The starting design is a 121-residue nanobody (VHH) that sits against a mostly loop-built surface of its target, a DUF4326 domain-containing protein. All structures and binding effects described here are computed, not measured.

Target: MNHPLVRNHKEEYDVYIGRPSRWGNPFSLKGMTRKESLACHKKWIDGLIEAPCGTKPPTRAEIRKALKGQRLGCYCRPKPCHGDYLAAIANEKRGLFA

Starting design: QLQLVESGGGLVQPGGSLRLSCAASGFTSDDPVDAWVRQPHGKGLEYIATISDKRGKIWYSDSVKGRFTISRDNAKNTLYLQMNSLKPEDTAMYYCARLEVYEGGEEREYKGQGTQVTVSS

Numbering is sequential along each chain, not an antibody scheme. Binder Val33, Ala35, Tyr47, Thr50 and Ala97 surround target Pro20. Binder Ser52, Asp53, Arg55 and Lys57 meet target Tyr13, while binder Asp31, Leu99 and Val101 reach target Tyr75. Salt bridges join binder Glu107 and Glu109 to target Arg19, and binder Asp62 to target Lys65. Each trial mutates the parent, meaning the best binder so far.

Trial 1 changes Arg55 to Leu. The arginine hydrogen-bonds to the backbone of target Lys10, pairs with Glu12 and rests on Tyr13. The predicted interface is worse than the parent's. Leu55 finds no stable contact, probably because it is shorter and has no polar group, and binder Leu45 leaves target Thr55.

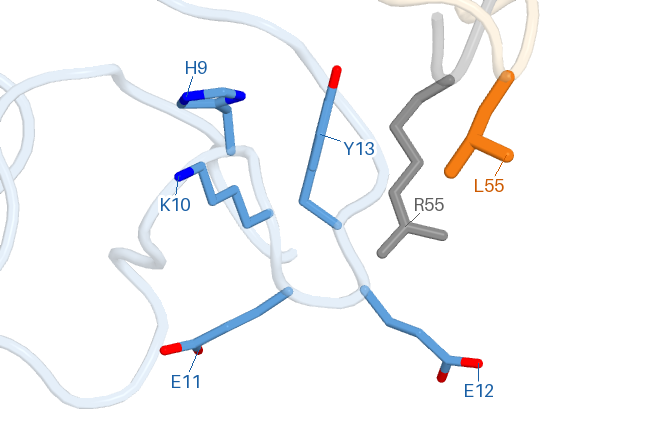
Arg55 to Leu beside target His9 through Tyr13, with the old side chain gray, the new one orange and target residues blue. Here and below, any dashes link polar atoms that lie close in one sampled model; a bond that most other predictions lack is treated as absent in the text.

Trial 2 changes Val33 to Met, Arg55 to Gly and Lys57 to His. Val33 touches target Tyr16, Pro20 and Tyr75, Arg55 holds target Lys10, Glu12 and Tyr13, and Lys57 also meets Tyr13. The set is a predicted loss for binding. Met33 and His57 add hydrogen bonds to target Tyr75 and Tyr13 respectively, but Gly55 has no lasting contact and binder Thr50 and Ser52 lose their hydrogen bonds. These losses seem to outweigh the gains.

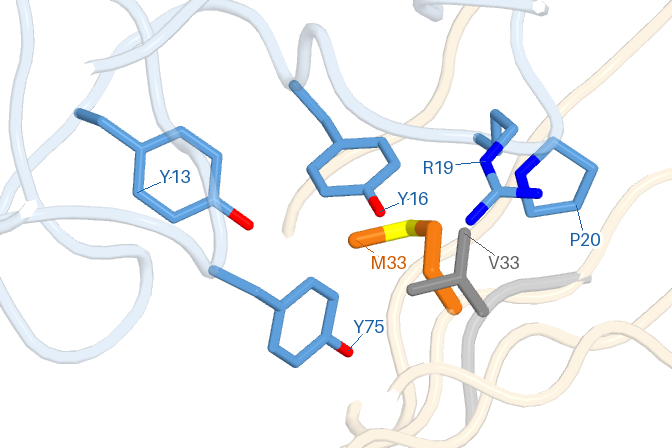
Val33 to Met near target Tyr16, Pro20 and Tyr75.

Trial 3 changes Arg55 to Trp, again replacing the side chain that holds target Lys10, Glu12 and Tyr13. Think of it as an upgrade to predicted binding; it becomes the parent. Trp55 lies along target Lys10 through Tyr13 and hydrogen-bonds to the backbone of His9 and Glu11. Its broad ring apparently covers the loop well enough to offset the lost salt bridges to target Glu12 and between binder Glu109 and target Arg19.

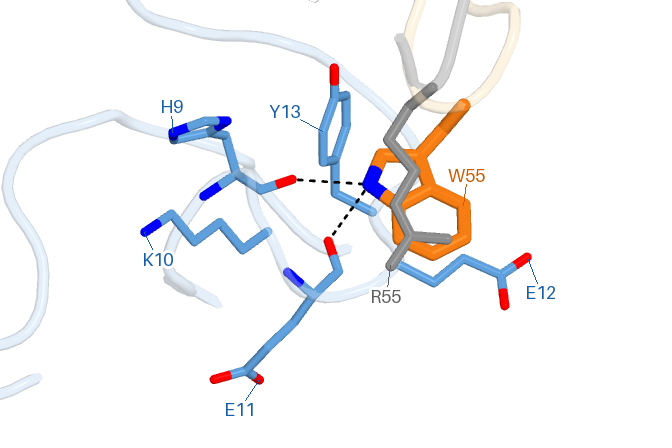
Arg55 to Trp beside target His9 through Tyr13.

Trial 4 changes Val33 to Phe, Thr50 to Ile and Trp59 to Val. On the target, Val33 touches Tyr16 and Pro20, Thr50 bonds to the Pro20 backbone and touches Ser21, and Trp59 leans on Arg22. The variant is predicted to bind far more loosely. The pose shifts, Ile50 touches Pro20 without the hydrogen bond, and Val59 loses Arg22. Crowding near Pro20 and the missing ring are both plausible causes.

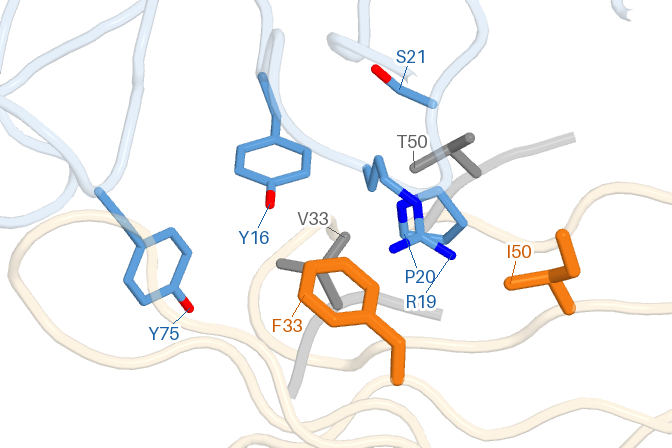
Val33 to Phe and Thr50 to Ile near target Tyr16, Pro20 and Ser21.

Trial 5 changes Ala35 to Pro, Trp55 to Tyr and Glu107 to Gly. These residues engage target Pro20, the His9 to Tyr13 loop and Arg19, respectively. The computed interface is far worse than the parent's. No reliable pose emerges, so contacts cannot explain the result, though proline could distort the binder's strand and glycine cannot keep the salt bridge.

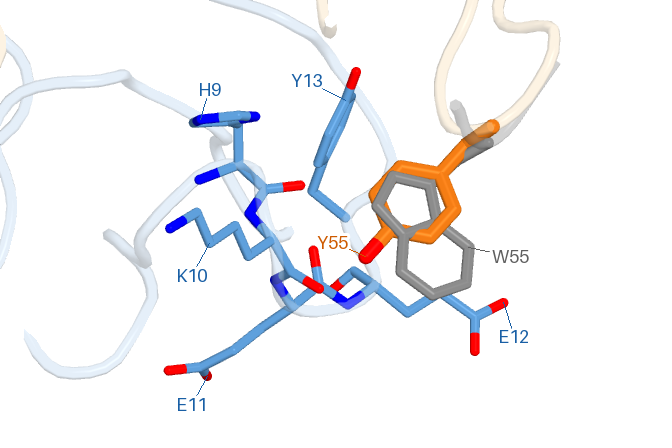
Trp55 to Tyr, laid onto the parent's pose, beside target His9 through Tyr13.

Trial 6 changes Thr50 to Asn, Val101 to Ile and Glu109 to Asp. On the target, Thr50 contacts Pro20 and Ser21, Val101 touches Tyr75, and Glu109 now touches only Pro20. The set is a predicted gain for binding and is carried forward. Asp109 forms a salt bridge with target Arg19, Ile101 stays on Tyr75, and Asn50 only grazes the target. The restored charge pair is a likely contributor, but the trial does not separate the mutations.

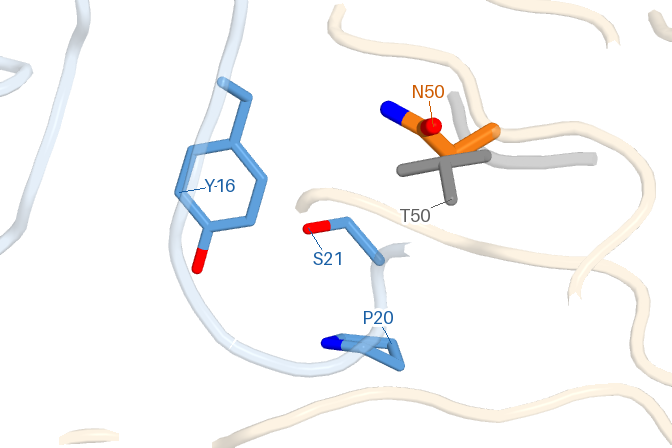
Thr50 to Asn near target Tyr16, Pro20 and Ser21.

Trial 7 changes Asn50 to Leu, Ser52 to Arg and Asp109 to Phe. On the target, Asn50 brushes Tyr16, Pro20 and Ser21, Ser52 hydrogen-bonds to Tyr13, and Asp109 pairs with Arg19. This amounts to a steep downgrade in modelled binding. The binder has no dependable placement, so added bulk and lost polar partners are only possible explanations.

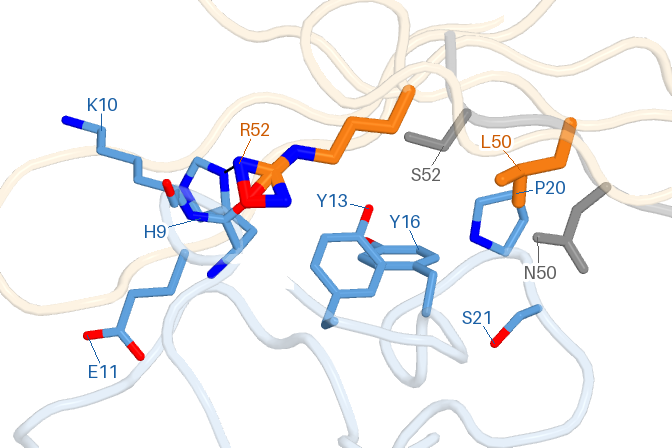
Ser52 to Arg and Asn50 to Leu near target Tyr13, Tyr16 and Pro20.

Trial 8 changes Trp59, which lies against target Arg22, to Ile. The variant is expected to bind much more loosely. Ile59 keeps no contact, and although new hydrogen bonds appear elsewhere, binder Trp55 loses its bond to target His9 and binder Lys57 leaves target Tyr13. Arginine often stacks on aromatic rings, which suggests that Arg22 needs a flat face that neither isoleucine nor valine offers.

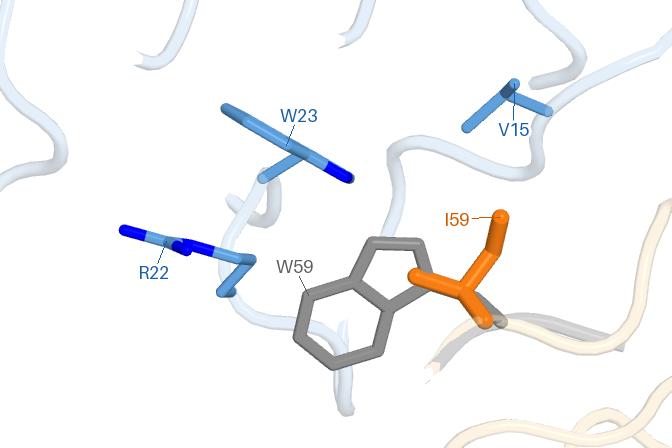
Trp59 to Ile near target Val15, Arg22 and Trp23.

Trial 9 changes Lys54, which only skims target Lys10, to Gln. The predicted interface is about equal to that of the parent, which stays in place. Gln54 lightly brushes target His9 and Lys10, so neither side chain appears to contribute much here.

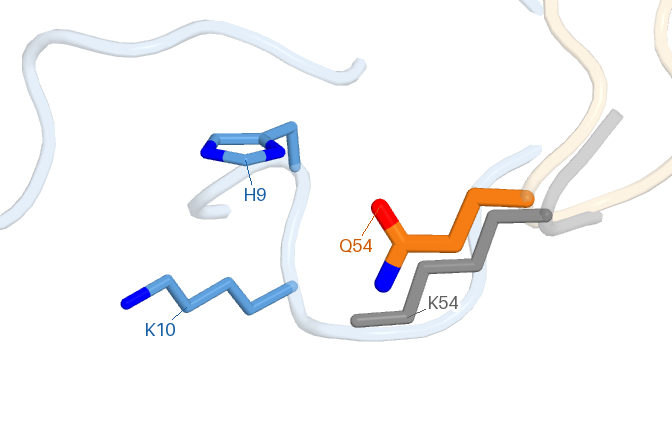
Lys54 to Gln near target His9 and Lys10.

Trial 10 changes Asp34, which has no stable target contact, to Tyr. The mutation is a computed gain for binding and joins the parent. Tyr34 has no stable contact either, but binder Asp31 now rests against target His9 and hydrogen-bonds to both it and target Tyr75. The effect is probably indirect, with the tyrosine helping to position the loop that carries Asp31.

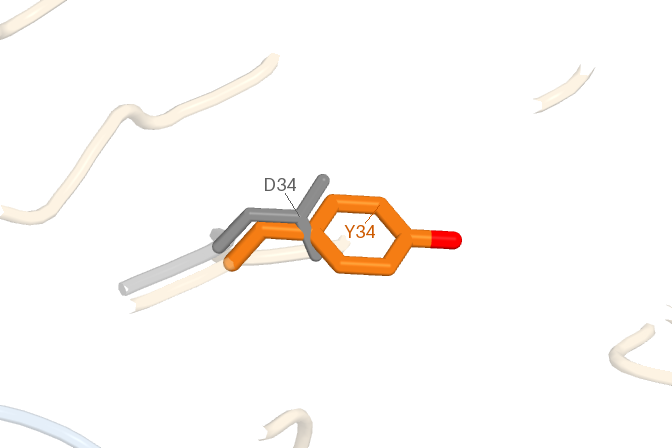
Asp34 to Tyr, with no target residue close enough to draw.

Trial 11 changes Val33 to Tyr, Lys54 to Ser and Trp55 to Gly. On the target, Val33 touches Tyr16, Lys54 now bonds to the Lys10 backbone, and Trp55 covers His9 through Tyr13. Think of the set as a large downgrade to predicted binding. Tyr33 adds hydrogen bonds to target His9 and Tyr13, but Ser54 and Gly55 lose hold of the loop. The missing tryptophan is the likeliest cause, though it is not isolated here.

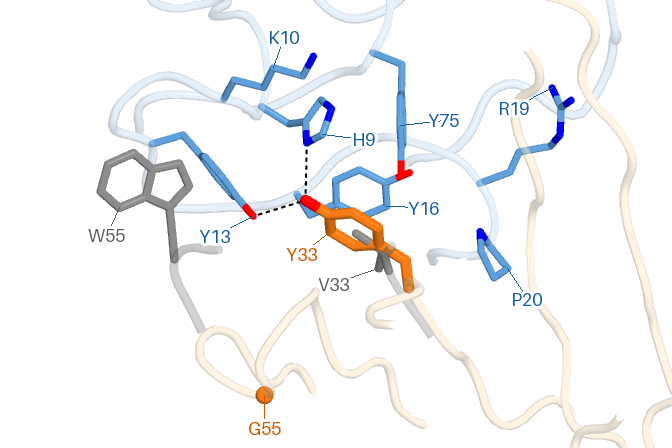
Val33 to Tyr and Trp55 to Gly near target His9, Tyr13, Tyr16 and Tyr75.

Trial 12 changes Glu107, a salt-bridge partner of target Arg19, to Tyr. The variant is predicted to hold the target more loosely. Tyr107 settles against target Tyr75 instead, and that aromatic contact seems not to repay the lost charge pair.

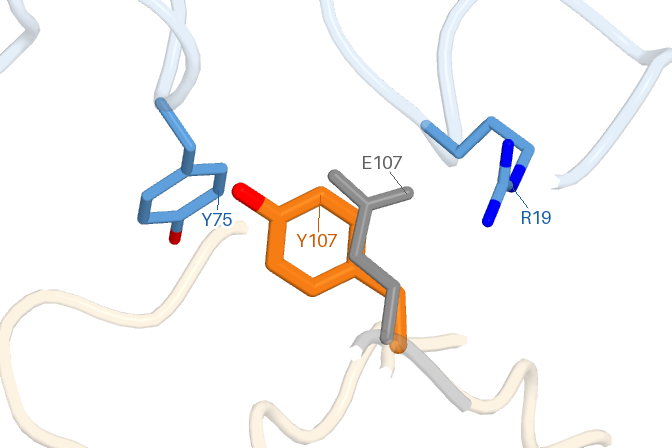
Glu107 to Tyr near target Arg19 and Tyr75.

Trial 13 changes Asp31 to Tyr. The aspartate touches and hydrogen-bonds to target His9, and its backbone bonds to target Tyr75. The modelled interface is worse than the parent's. Tyr31 only grazes both residues, suggesting that a large ring cannot reproduce the short acid's bonding geometry.

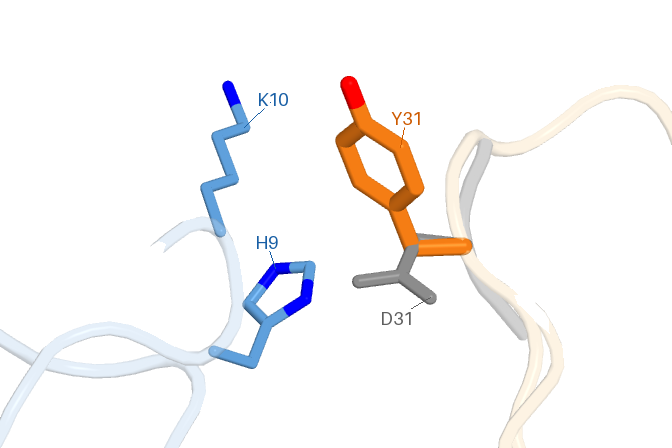
Asp31 to Tyr near target His9 and Lys10.

Trial 14 changes Lys54 to Asp, Trp55 to Arg and Ile101 to Leu. Lys54 and Trp55 hold the target's His9 to Tyr13 loop, and Ile101 touches target Tyr75. The set is a large predicted loss for binding. There is no trustworthy pose to interpret. Undoing the Trp55 gain probably contributes, but the starting design docks with Arg55, so the other changes may matter too.

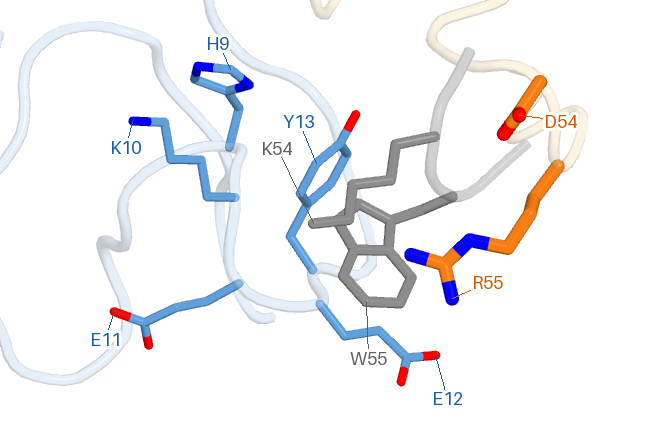
Trp55 to Arg and Lys54 to Asp, laid onto the parent's pose, beside target His9 through Tyr13.

Trial 15 changes Pro32 to Tyr, Val33 to Tyr and Trp55 to Arg. On the target, Pro32 skims Tyr75, Val33 touches Tyr16, and Trp55 spans His9 through Tyr13. This is a severe downgrade to expected binding, and the pose is too uncertain to assign contacts. Adjacent tyrosines may crowd the interface just as the tryptophan's support is removed.

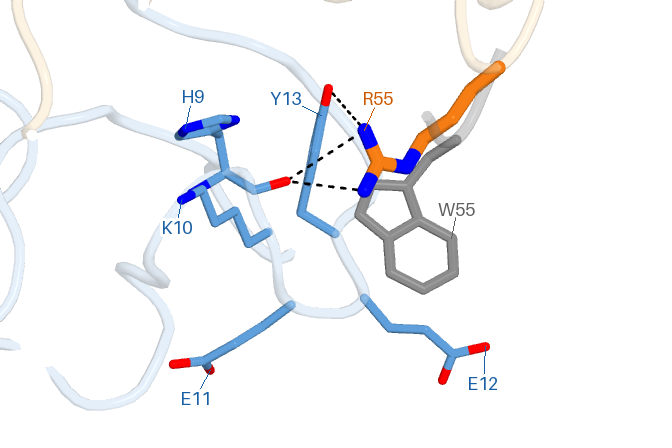
Trp55 to Arg beside target His9 through Tyr13.

Trial 16 changes Pro32, in faint contact with target Tyr75, to Asp. The variant is computed to bind more loosely. Asp32 keeps that faint contact, but hydrogen bonds from binder Asp31 to target His9 and from binder Lys54 to target Lys10 disappear. Proline's rigidity may help keep its neighbor aligned.

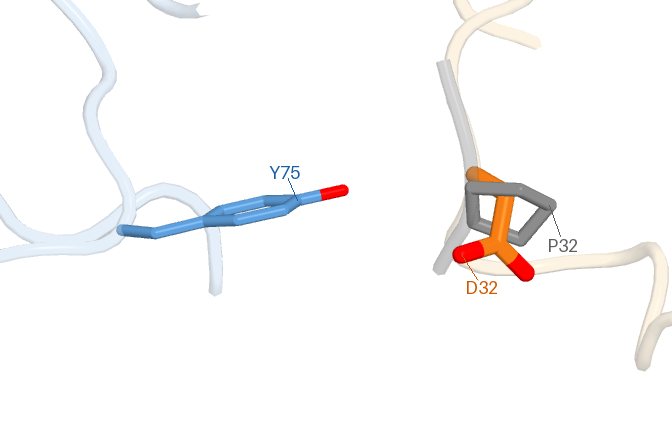
Pro32 to Asp near target Tyr75.

Trial 17 changes Asp31 to Ser, Val33 to Ala and Ser52 to Thr. On the target, Asp31 bonds to His9 and Tyr75, Val33 touches Tyr16, and Ser52 bonds to Tyr13. The predicted interface is worse than the parent's. Ala33 and Thr52 keep those partners, and binder Pro32 gains contact with target His9 and Tyr16, but Ser31 disengages. Losing Asp31 is a plausible cause, in line with trial 13.

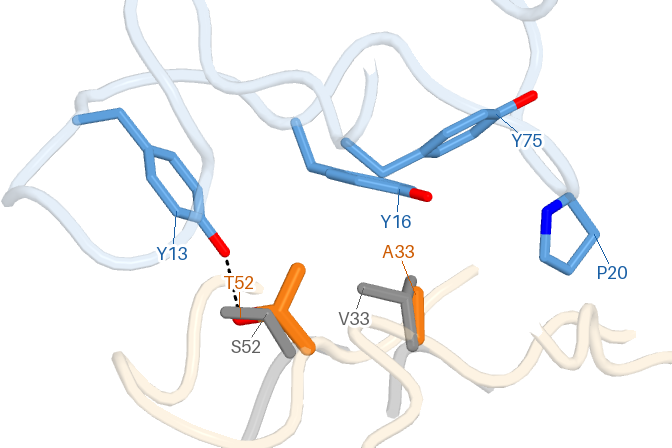
Val33 to Ala and Ser52 to Thr near target Tyr13, Tyr16, Pro20 and Tyr75.

The best design comes from trial 10 and carries Asp34 to Tyr, Thr50 to Asn, Arg55 to Trp, Val101 to Ile and Glu109 to Asp. Its predicted binding is far better than the starting design's, and its interface is modelled with confidence.

Final design: QLQLVESGGGLVQPGGSLRLSCAASGFTSDDPVYAWVRQPHGKGLEYIANISDKWGKIWYSDSVKGRFTISRDNAKNTLYLQMNSLKPEDTAMYYCARLEIYEGGEERDYKGQGTQVTVSS

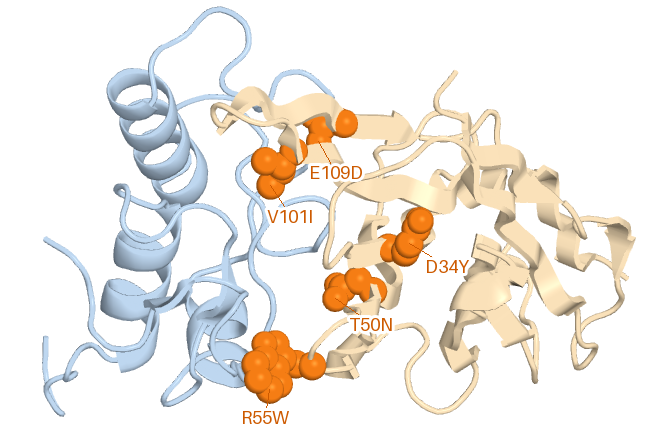
The final complex, with the target pale blue, the binder pale orange and side chains that differ from the start as orange spheres.

Against this target, the predictions favor broad aromatic side chains at two binder positions: Trp55 along the target's His9 to Tyr13 loop and Trp59 against target Arg22. They favor acids at binder positions 107 and 109 to pair with target Arg19, and Asp31 to engage target His9 and Tyr75, apparently supported by binder Pro32 and Tyr34. The best model also keeps compact binder residues at 33 and 35 against target Tyr16 and Pro20, a small hydroxyl at 52 for target Tyr13, and aliphatic residues at 99 and 101 on target Tyr75, although none of these is tested alone. Binder position 54 tolerates glutamine.

The predictions disfavor small or aliphatic replacements for either tryptophan, tyrosine in place of Asp31 or Glu107, and aspartate in place of Pro32. Combinations that put bulky residues at binder positions 33, 50 or 52 also fare poorly, though the cost cannot be assigned to any single mutation.